Q: What is the starting design, and how does it sit on its target, the 16S rRNA (guanine(966)-N(2))-methyltransferase RsmD from Eubacteriales?

Target sequence: MRIIAGDYRGQRLKAVPGMNTRPTADKIKGAIFNVLQEKTPGARVLDLFAGTGNLALEALSRGAKEAVLIEKSRTAQQIIRENIDHMGVEQARLIGMDAFAYLEQHREERFDLIFIDPPYHQGLVEKSLKLLADPCRLTYSGVIIAETAKDENLESYDPFEIKKTGEYGDTKIWYLQRME

Starting minibinder: GAFADYEEIARHPRSEAELQALARYLRQLRREGREEEAFYLLFQFEQHNSPEATDALLYRVFNQ

Backbone model:
């Protein structure tokens, strides 16, 4: 697993065999950032289920202004620290918390890009959208990027509207933006 | 082999001596460039042990 584009292109990211999370494949990561294009430079990023930092660190490499990475696992937190240190990136802030506790306790920040990549089939994307909605944590022009298994269904949730989807094997990517 | 023995220790540590041996083995794996195997064992430990024990093991492995 590695950074695909930007200032840190080619940097290897540590992954963990045997975690019950599957890292987003490089092909899928490439597709996500191709959809996001000009929205990534200068963005404030939230990675709500950061894992190894794969998505947030790619966003920083592509010119995001800063990224907040939420990760509950102590082992995954250590992997993120090593990935940040190896890259030499300074705009990443790791917070060792449960994602939902973080959202309940940090109500005032708003983000241009929000990644939601939790374990599949547990309703965690839906729960995340509910907490992100009130107070709304997405900027007016921002995008939420959610990952599910392809057999899961996601619906728009006020103030978030599904604008685009992509399917990649058994993975489905959902792009949500604020309703008018 | 040794890896399987330490996988069992990670899931069910029985003594401080076993924890110290596990920490030494994990540091050895890292020195040998086998970091993915080391993190696998650390995740096995985390899944079967307390957050406090996990923090202590991570400290021993990454801070000596």
């Amino acid at each position: 697993m590695r950074i695909i584009a930007g200032d840190y292109r080619g940097q290897r990211l540590k992954a963990v065999p045997g975690m019950n999370t599957r890292p987003t494949a490089d092909k899928i990561k490439g597709a996500i950032f191709n959809v996001l294009q000009e929205k990534t430079p200068g963005a404030r990023v939230l990675d709500l289920f950061a894992g190894t930092g794969n998505l947030a660190l790619e966003a920083l490499s592509r010119g995001a202004k800063e990224a907040v990475l939420i990760e509950k696992s102590r082992t995954a937190q250590q992997i993120i620290r090593e990935n940040i240190d190896h890259m030499g990136v300074e705009q990443a802030r790791l917070i060792g918390m449960d994602a939902f506790a973080y959202l309940e306790q940090h109500r005032e920040e708003r983000f241009d890009l929000i990644f939601i990549d939790p374990p599949y089939h547990q309703g965690l994307v839906e729960k995340s959208l509910k907490l992100l909605a009130d107070p709304c944590r997405l900027t007016y022009s921002g995008v939420i990027i959610a990952e599910t298994a392809k057999d899961e269904n996601l619906e728009s949730y006020d103030p978030f509207e599904i604008k685009k989807t992509g399917e990649y094997g058994d993975t489905k990517i959902w792009y949500l933006q604020r309703m008018e | 082999g040794a890896f399987a023995d330490y996988e069992e220790i990670a899931r069910h540590p029985r003594s401080e001596a076993e924890l110290q041996a596990l920490a030494r083995y994990l540091r050895q794996l890292r020195r040998e460039g086998r970091e993915e195997e080391a993190f696998y064992l650390l995740f096995q430990f985390e899944q079967h042990n307390s957050p406090e024990a996990t923090d202590a093991l991570l400290y021993r492995v990454f801070n000596q």

A: All structures and binding effects here are predictions, and none is measured. The 64-residue binder rests mainly through helices 3 and 4 on a target loop, Lys14 to Met19, and a target helix carrying Arg74, Thr75, Gln78, Ile79 and Glu82. Binder residues Phe39, Phe43, Leu58 and Phe62 supply nonpolar packing, Glu46 makes hydrogen bonds, and Arg30, Glu35 and Asp55 form salt bridges. Each candidate carries mutations in the binder and is compared with the template, the best design so far.

Q: Would Glu46 to Lys disrupt predicted binding to the target?

A: Yes, severely. Glu46, in helix 3, hydrogen-bonds to target Ser73 and Thr75 and to the backbone of Arg74 and Thr75. That backbone begins a helix, where exposed NH groups welcome a carboxylate. Lysine cannot accept those bonds, which probably explains why the candidate finds no reliable placement.

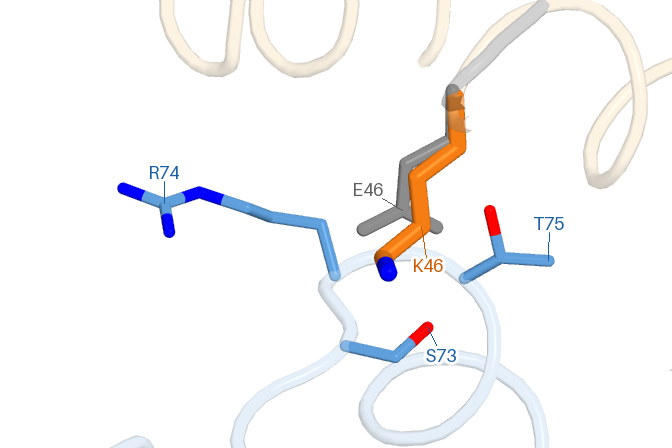
Glu46 to Lys, laid onto the template's pose, with the old side chain gray, the new one orange, and target Ser73, Arg74 and Thr75 blue. Each close-up shows one of several predicted models, with close polar atoms joined by dashes; only those that persist from model to model count as bonds in the text.

Q: Any predicted binding penalty from Leu58 to Phe?

A: None; it's a bonus, and this candidate becomes the template. Leu58, in helix 4, lies against target Arg74 and Gln78. Phenylalanine keeps both and reaches Thr75, so the broader ring seems to fill the space better. Elsewhere, binder Phe39 gains target Glu82, while binder Glu36 and Phe43 lose touch with target Pro17 and Val16, respectively.

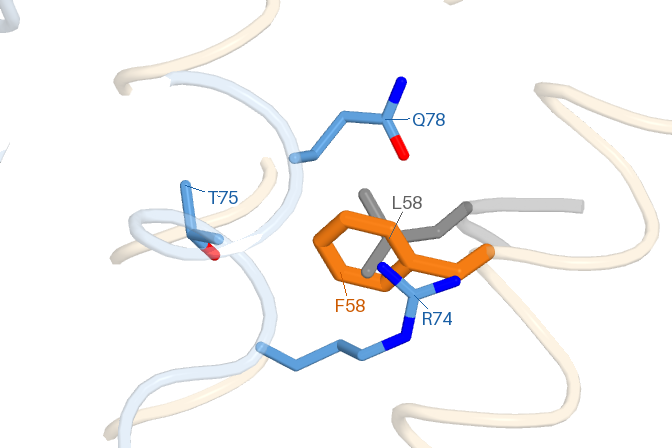
Leu58 to Phe beside target Arg74, Thr75 and Gln78.

Q: Does a candidate with Asp55 to Glu and Phe58 to Asp retain, exceed or fall short of the template's predicted binding?

A: It falls far short, with no dependable docking arrangement. In the template, Asp55 forms a salt bridge with target Arg74, and Phe58 covers target Arg74, Thr75 and Gln78. Trading that ring for a small charged group is the likelier cause, but the paired mutations can't be judged separately.

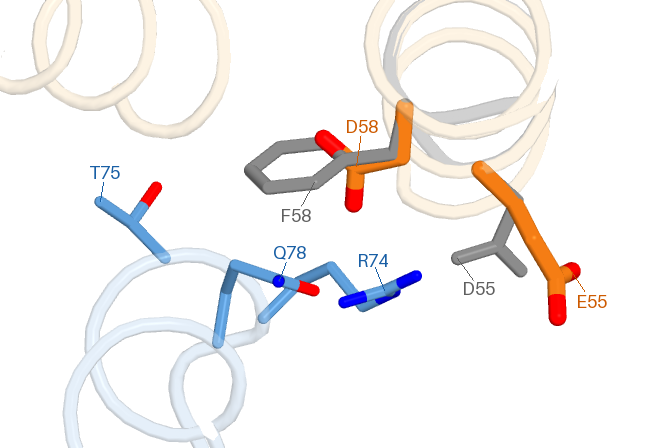
Asp55 to Glu and Phe58 to Asp, laid onto the template's pose near target Arg74, Thr75 and Gln78.

Q: Does Phe62 to Asp raise, lower or preserve predicted binding?

A: It lowers it sharply. Phe62, near the end of helix 4, rests on target Gln78, and with aspartate the binder has no convincing position on the target. The mutation removes a broad packing surface and may bring negative charge near target Glu82.

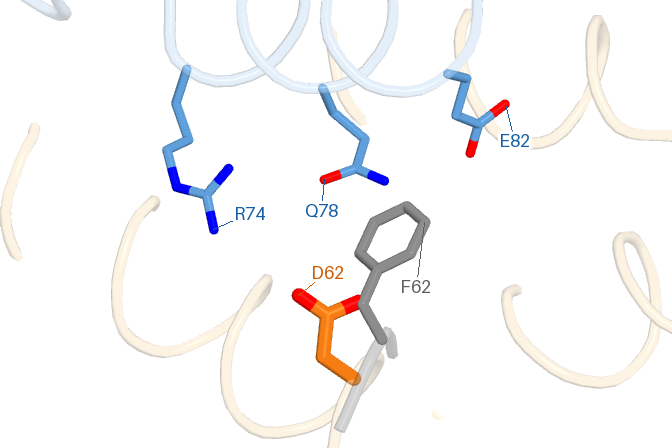
Phe62 to Asp with target Arg74, Gln78 and Glu82.

Q: Would Glu35 to Trp be expected to disrupt binding?

A: No, it enhances predicted binding and joins Phe58 in the template. Glu35, in helix 3, forms a salt bridge with target Lys14 but also sits near the like charge of target Glu82. Tryptophan packs against Lys14 instead. An aromatic face suits lysine's long hydrocarbon stem, and that contact, plus relief from repulsion, plausibly outweighs the lost bridge.

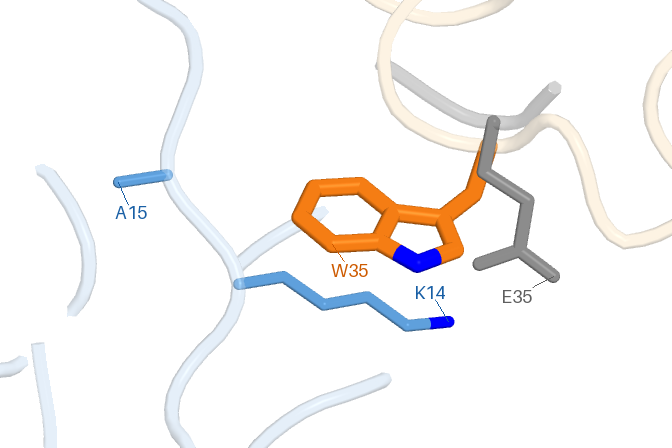
Glu35 to Trp beside target Lys14 and Ala15.

Q: Is there a modelled binding penalty from Arg30 to Glu?

A: Yes, a large one. Arg30 reaches from helix 2 to form a salt bridge with target Glu82. Glutamate puts a negative charge beside that same acid, presumably turning attraction into repulsion.

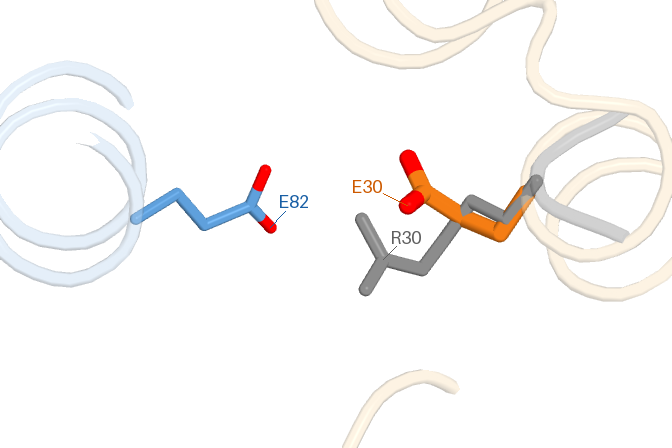
Arg30 to Glu near target Glu82.

Q: Does the Phe58 to Tyr candidate retain, exceed or fall short of the template's computed binding?

A: It falls far short. Tyrosine still lies against target Arg74, Thr75 and Gln78 and even adds a hydrogen bond to Thr75, so the contacts don't explain the loss. Perhaps enclosing the hydroxyl costs more than its bond repays.

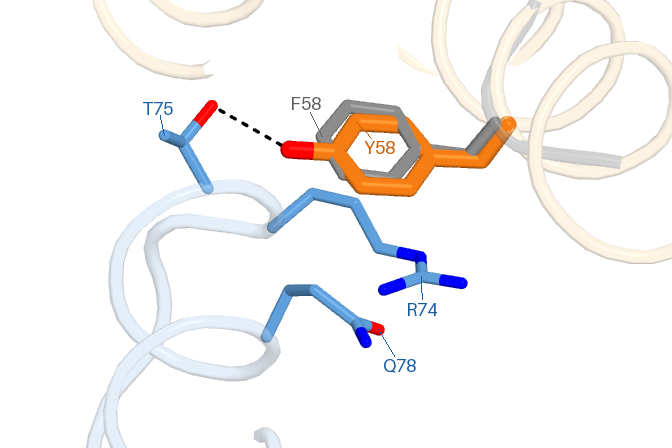
Phe58 to Tyr against target Arg74, Thr75 and Gln78.

Q: Is Phe62 to Ser predicted to raise, lower or preserve binding?

A: To lower it greatly. The ring's contact with target Gln78 disappears, and serine makes no lasting contact of its own. Since serine is neutral, aspartate's charge is probably not the whole problem at this position.

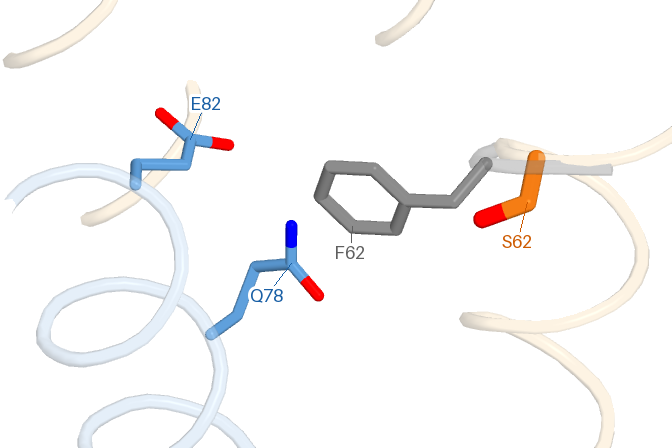
Phe62 to Ser near target Gln78 and Glu82.

Q: Would Phe62 to Gly disrupt binding in the model?

A: Yes, heavily. Glycine has no side chain to lay on target Gln78 and may also loosen the end of helix 4. The common thread with serine and aspartate is the missing ring.

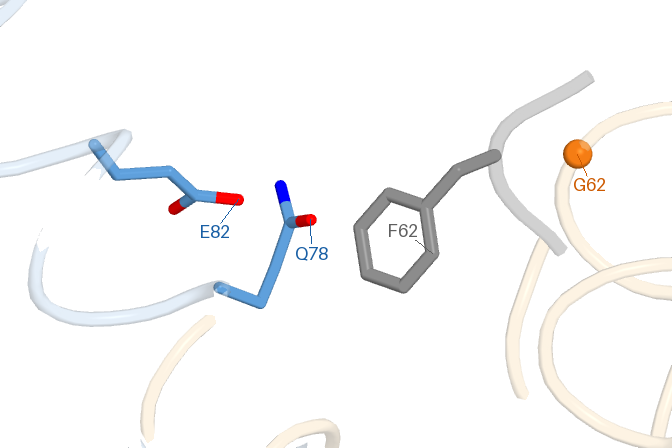
Phe62 to Gly near target Gln78 and Glu82.

Q: Any expected binding penalty from Asp55 to Pro?

A: Yes, a clear penalty. Proline touches target Arg74 but cannot keep aspartate's salt bridge with it. Binder Glu46 also stops packing on that arginine, and binder Phe58 loses target Gln78. The missing charge is a likely cause, and proline may distort helix 4 as well.

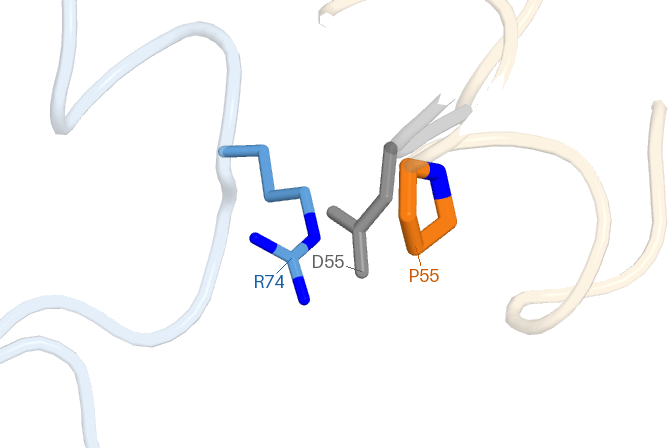
Asp55 to Pro beside target Arg74.

Q: With Glu46 to Arg, does predicted binding match, exceed or fall short of the template's?

A: It falls far short, and no trustworthy pose emerges. Like lysine, arginine cannot replace glutamate's hydrogen bonds around target Ser73, Arg74 and Thr75, and it brings positive charge toward Arg74. Both results suggest a site that prefers an acidic hydrogen-bond acceptor.

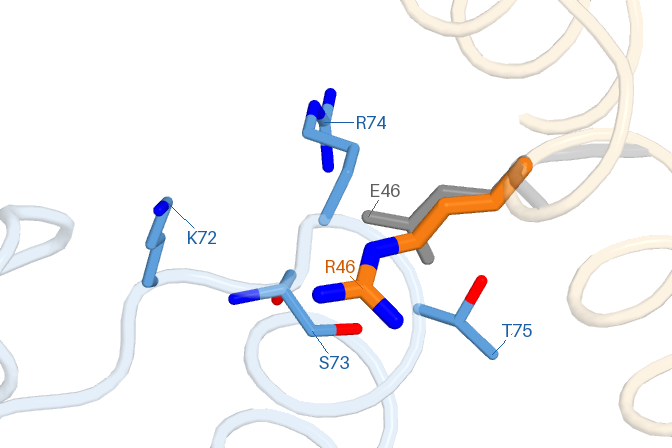
Glu46 to Arg, laid onto the template's pose near target Lys72, Ser73, Arg74 and Thr75.

Q: Does Phe39 to Tyr raise, lower or preserve computed binding?

A: It lowers it. Phe39, in helix 3, sits among target Val16, Gln78, Ile79 and Glu82. Tyrosine exchanges Val16 for Pro17 and Thr75 and hydrogen-bonds to Glu82, while binder Tyr40 and Phe43 gain contacts with the target loop. However, binder Arg30 loses its salt bridge to Glu82, so the hydroxyl may displace a more valuable partner.

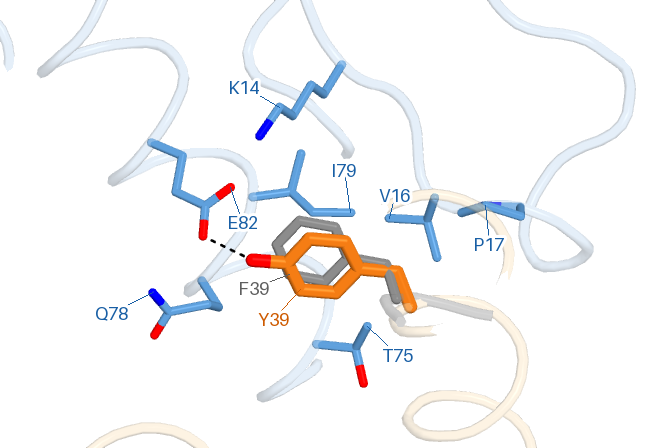
Phe39 to Tyr among target Val16, Pro17, Thr75, Gln78, Ile79 and Glu82.

Q: Would Glu36 to Gln disrupt predicted binding?

A: No, binding looks essentially undisturbed, and the template stays. Glu36, in helix 3, leans on target Pro17, which glutamine only grazes, while binder Phe39 picks up target Thr75. Proline offers no charge to pair with, so neutralizing the acid probably costs little.

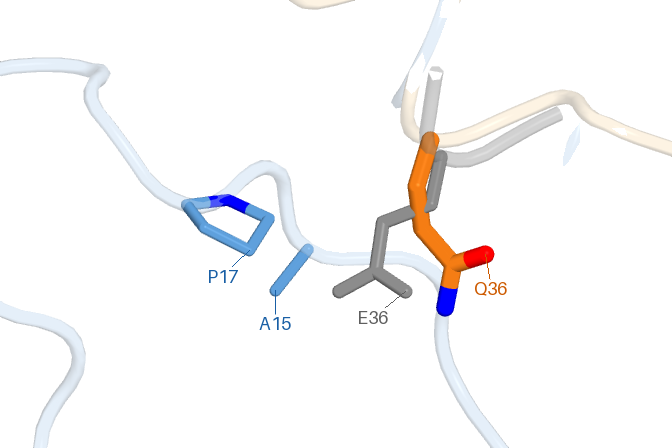
Glu36 to Gln near target Ala15 and Pro17.

Q: Does Phe39 to Trp carry a predicted binding penalty?

A: Yes, a heavy one. Tryptophan keeps target Gln78, Ile79 and Glu82 but loses Val16, and the salt bridge from binder Arg30 to Glu82 breaks, as it does with tyrosine. Both larger rings seem to fit poorly between the target's loop and helix.

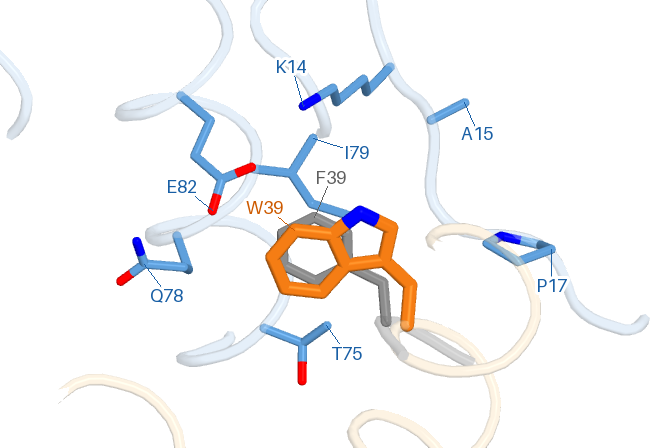
Phe39 to Trp among target Lys14, Pro17, Gln78, Ile79 and Glu82.

Q: Does the Glu36 to Lys candidate retain, exceed or fall short of the template's modelled binding?

A: It roughly retains it, and the template is unchanged. Lysine gives up the contact with target Pro17 and finds no stable replacement. Tolerating even a charge reversal suggests that this position contributes little.

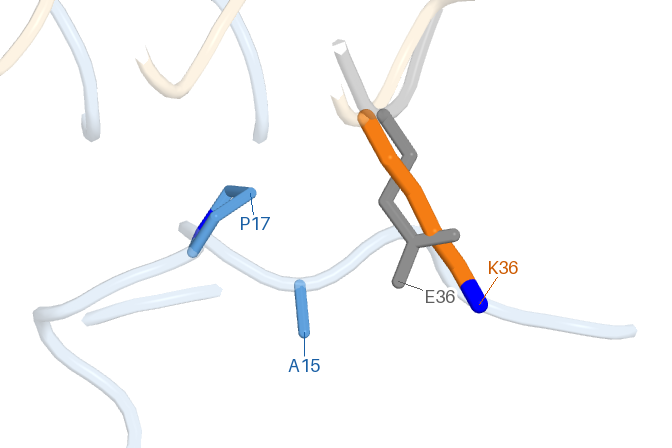
Glu36 to Lys near target Ala15 and Pro17.

Q: Is Phe58 to Leu expected to raise, lower or preserve binding?

A: To lower it. Restoring the original leucine keeps target Arg74 and Gln78 but gives up Thr75. Binder Trp35, Asp55 and Phe62 gain packing on target Ala15, Arg74 and Glu82, respectively, yet that does not compensate. Phenylalanine is thus favored with either glutamate or tryptophan at binder position 35.

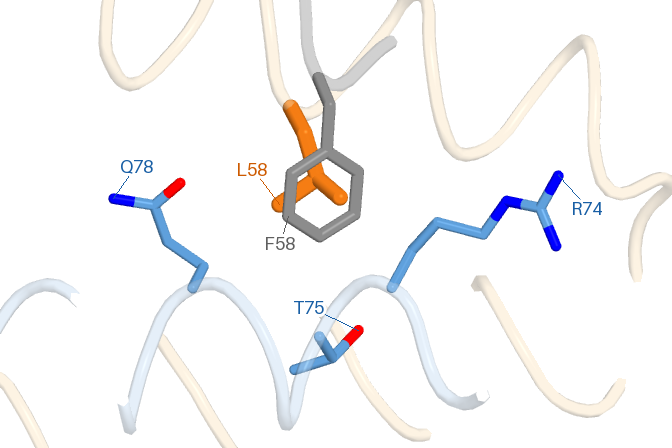
Phe58 to Leu against target Arg74, Thr75 and Gln78.

Q: Would Phe62 to Tyr disrupt computed binding?

A: No, it looks about the same, so the template keeps phenylalanine. Tyrosine rests on target Gln78 in the same way, supporting the idea that the ring is what counts. This position apparently has room for a hydroxyl, unlike binder positions 39 and 58.

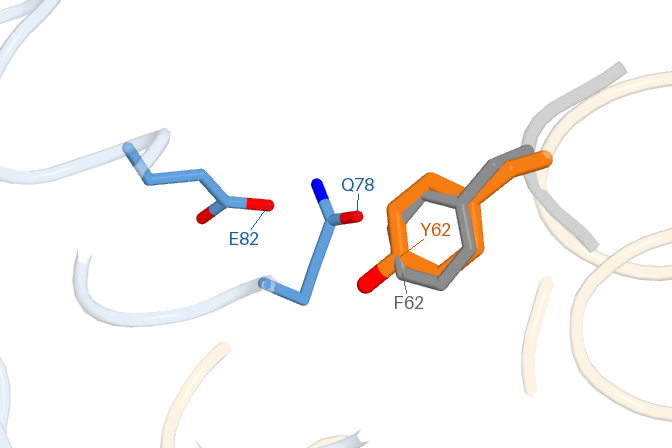
Phe62 to Tyr near target Gln78 and Glu82.

Q: Any predicted binding penalty from Asp5 to Leu together with Asp55 to Glu?

A: None; the pair is a bonus and is carried forward. Position 5, in helix 1, has no sustained target contact with either side chain, and Glu55 keeps the salt bridge to target Arg74. Leucine and glutamate both favor helices more than aspartate does, but the contacts don't explain the gain, and neither mutation can take the credit alone. Glutamate's acceptability here does point to Asp58 as the trouble in the earlier pair.

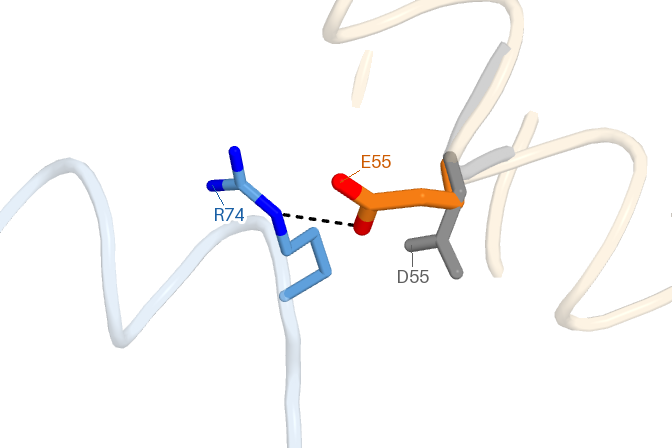
Asp55 to Glu beside target Arg74.

Q: Which design comes out best overall?

A: The one combining Asp5 to Leu, Glu35 to Trp, Asp55 to Glu and Leu58 to Phe. It is predicted to bind far better than the starting design, with a confidently modelled interface.

Final sequence: GAFALYEEIARHPRSEAELQALARYLRQLRREGRWEEAFYLLFQFEQHNSPEATEALFYRVFNQ

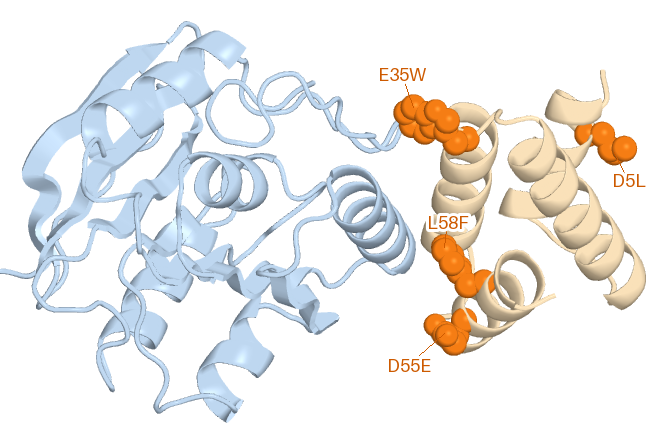
The final complex, with the target pale blue, the binder pale orange and the side chains that differ from the start as orange spheres.

Q: What does this target want from a binder?

A: The predictions favor aromatic packing along the target helix, flanked by matched charges. At binder positions 39 and 58, phenylalanine does best among the residues tried, covering target Gln78, Ile79 and Glu82 from the first and Arg74, Thr75 and Gln78 from the second. Position 62 takes phenylalanine or tyrosine against target Gln78, and position 35 prefers tryptophan to glutamate beside target Lys14. Binder Phe43 packs on target Met19 and Thr75, though no mutation tests it.

Among the polar positions, the predictions favor Glu46 at the start of the target helix, an acid at 55 for target Arg74, and Arg30 for target Glu82. Binder position 36 is permissive.

They disfavor reversing the charge at binder positions 30 or 46, proline at 55, small residues at 62, larger rings at 39, and tyrosine or probably aspartate at 58. An added hydrogen bond is no guarantee of better predicted binding, particularly when it comes at the expense of a salt bridge.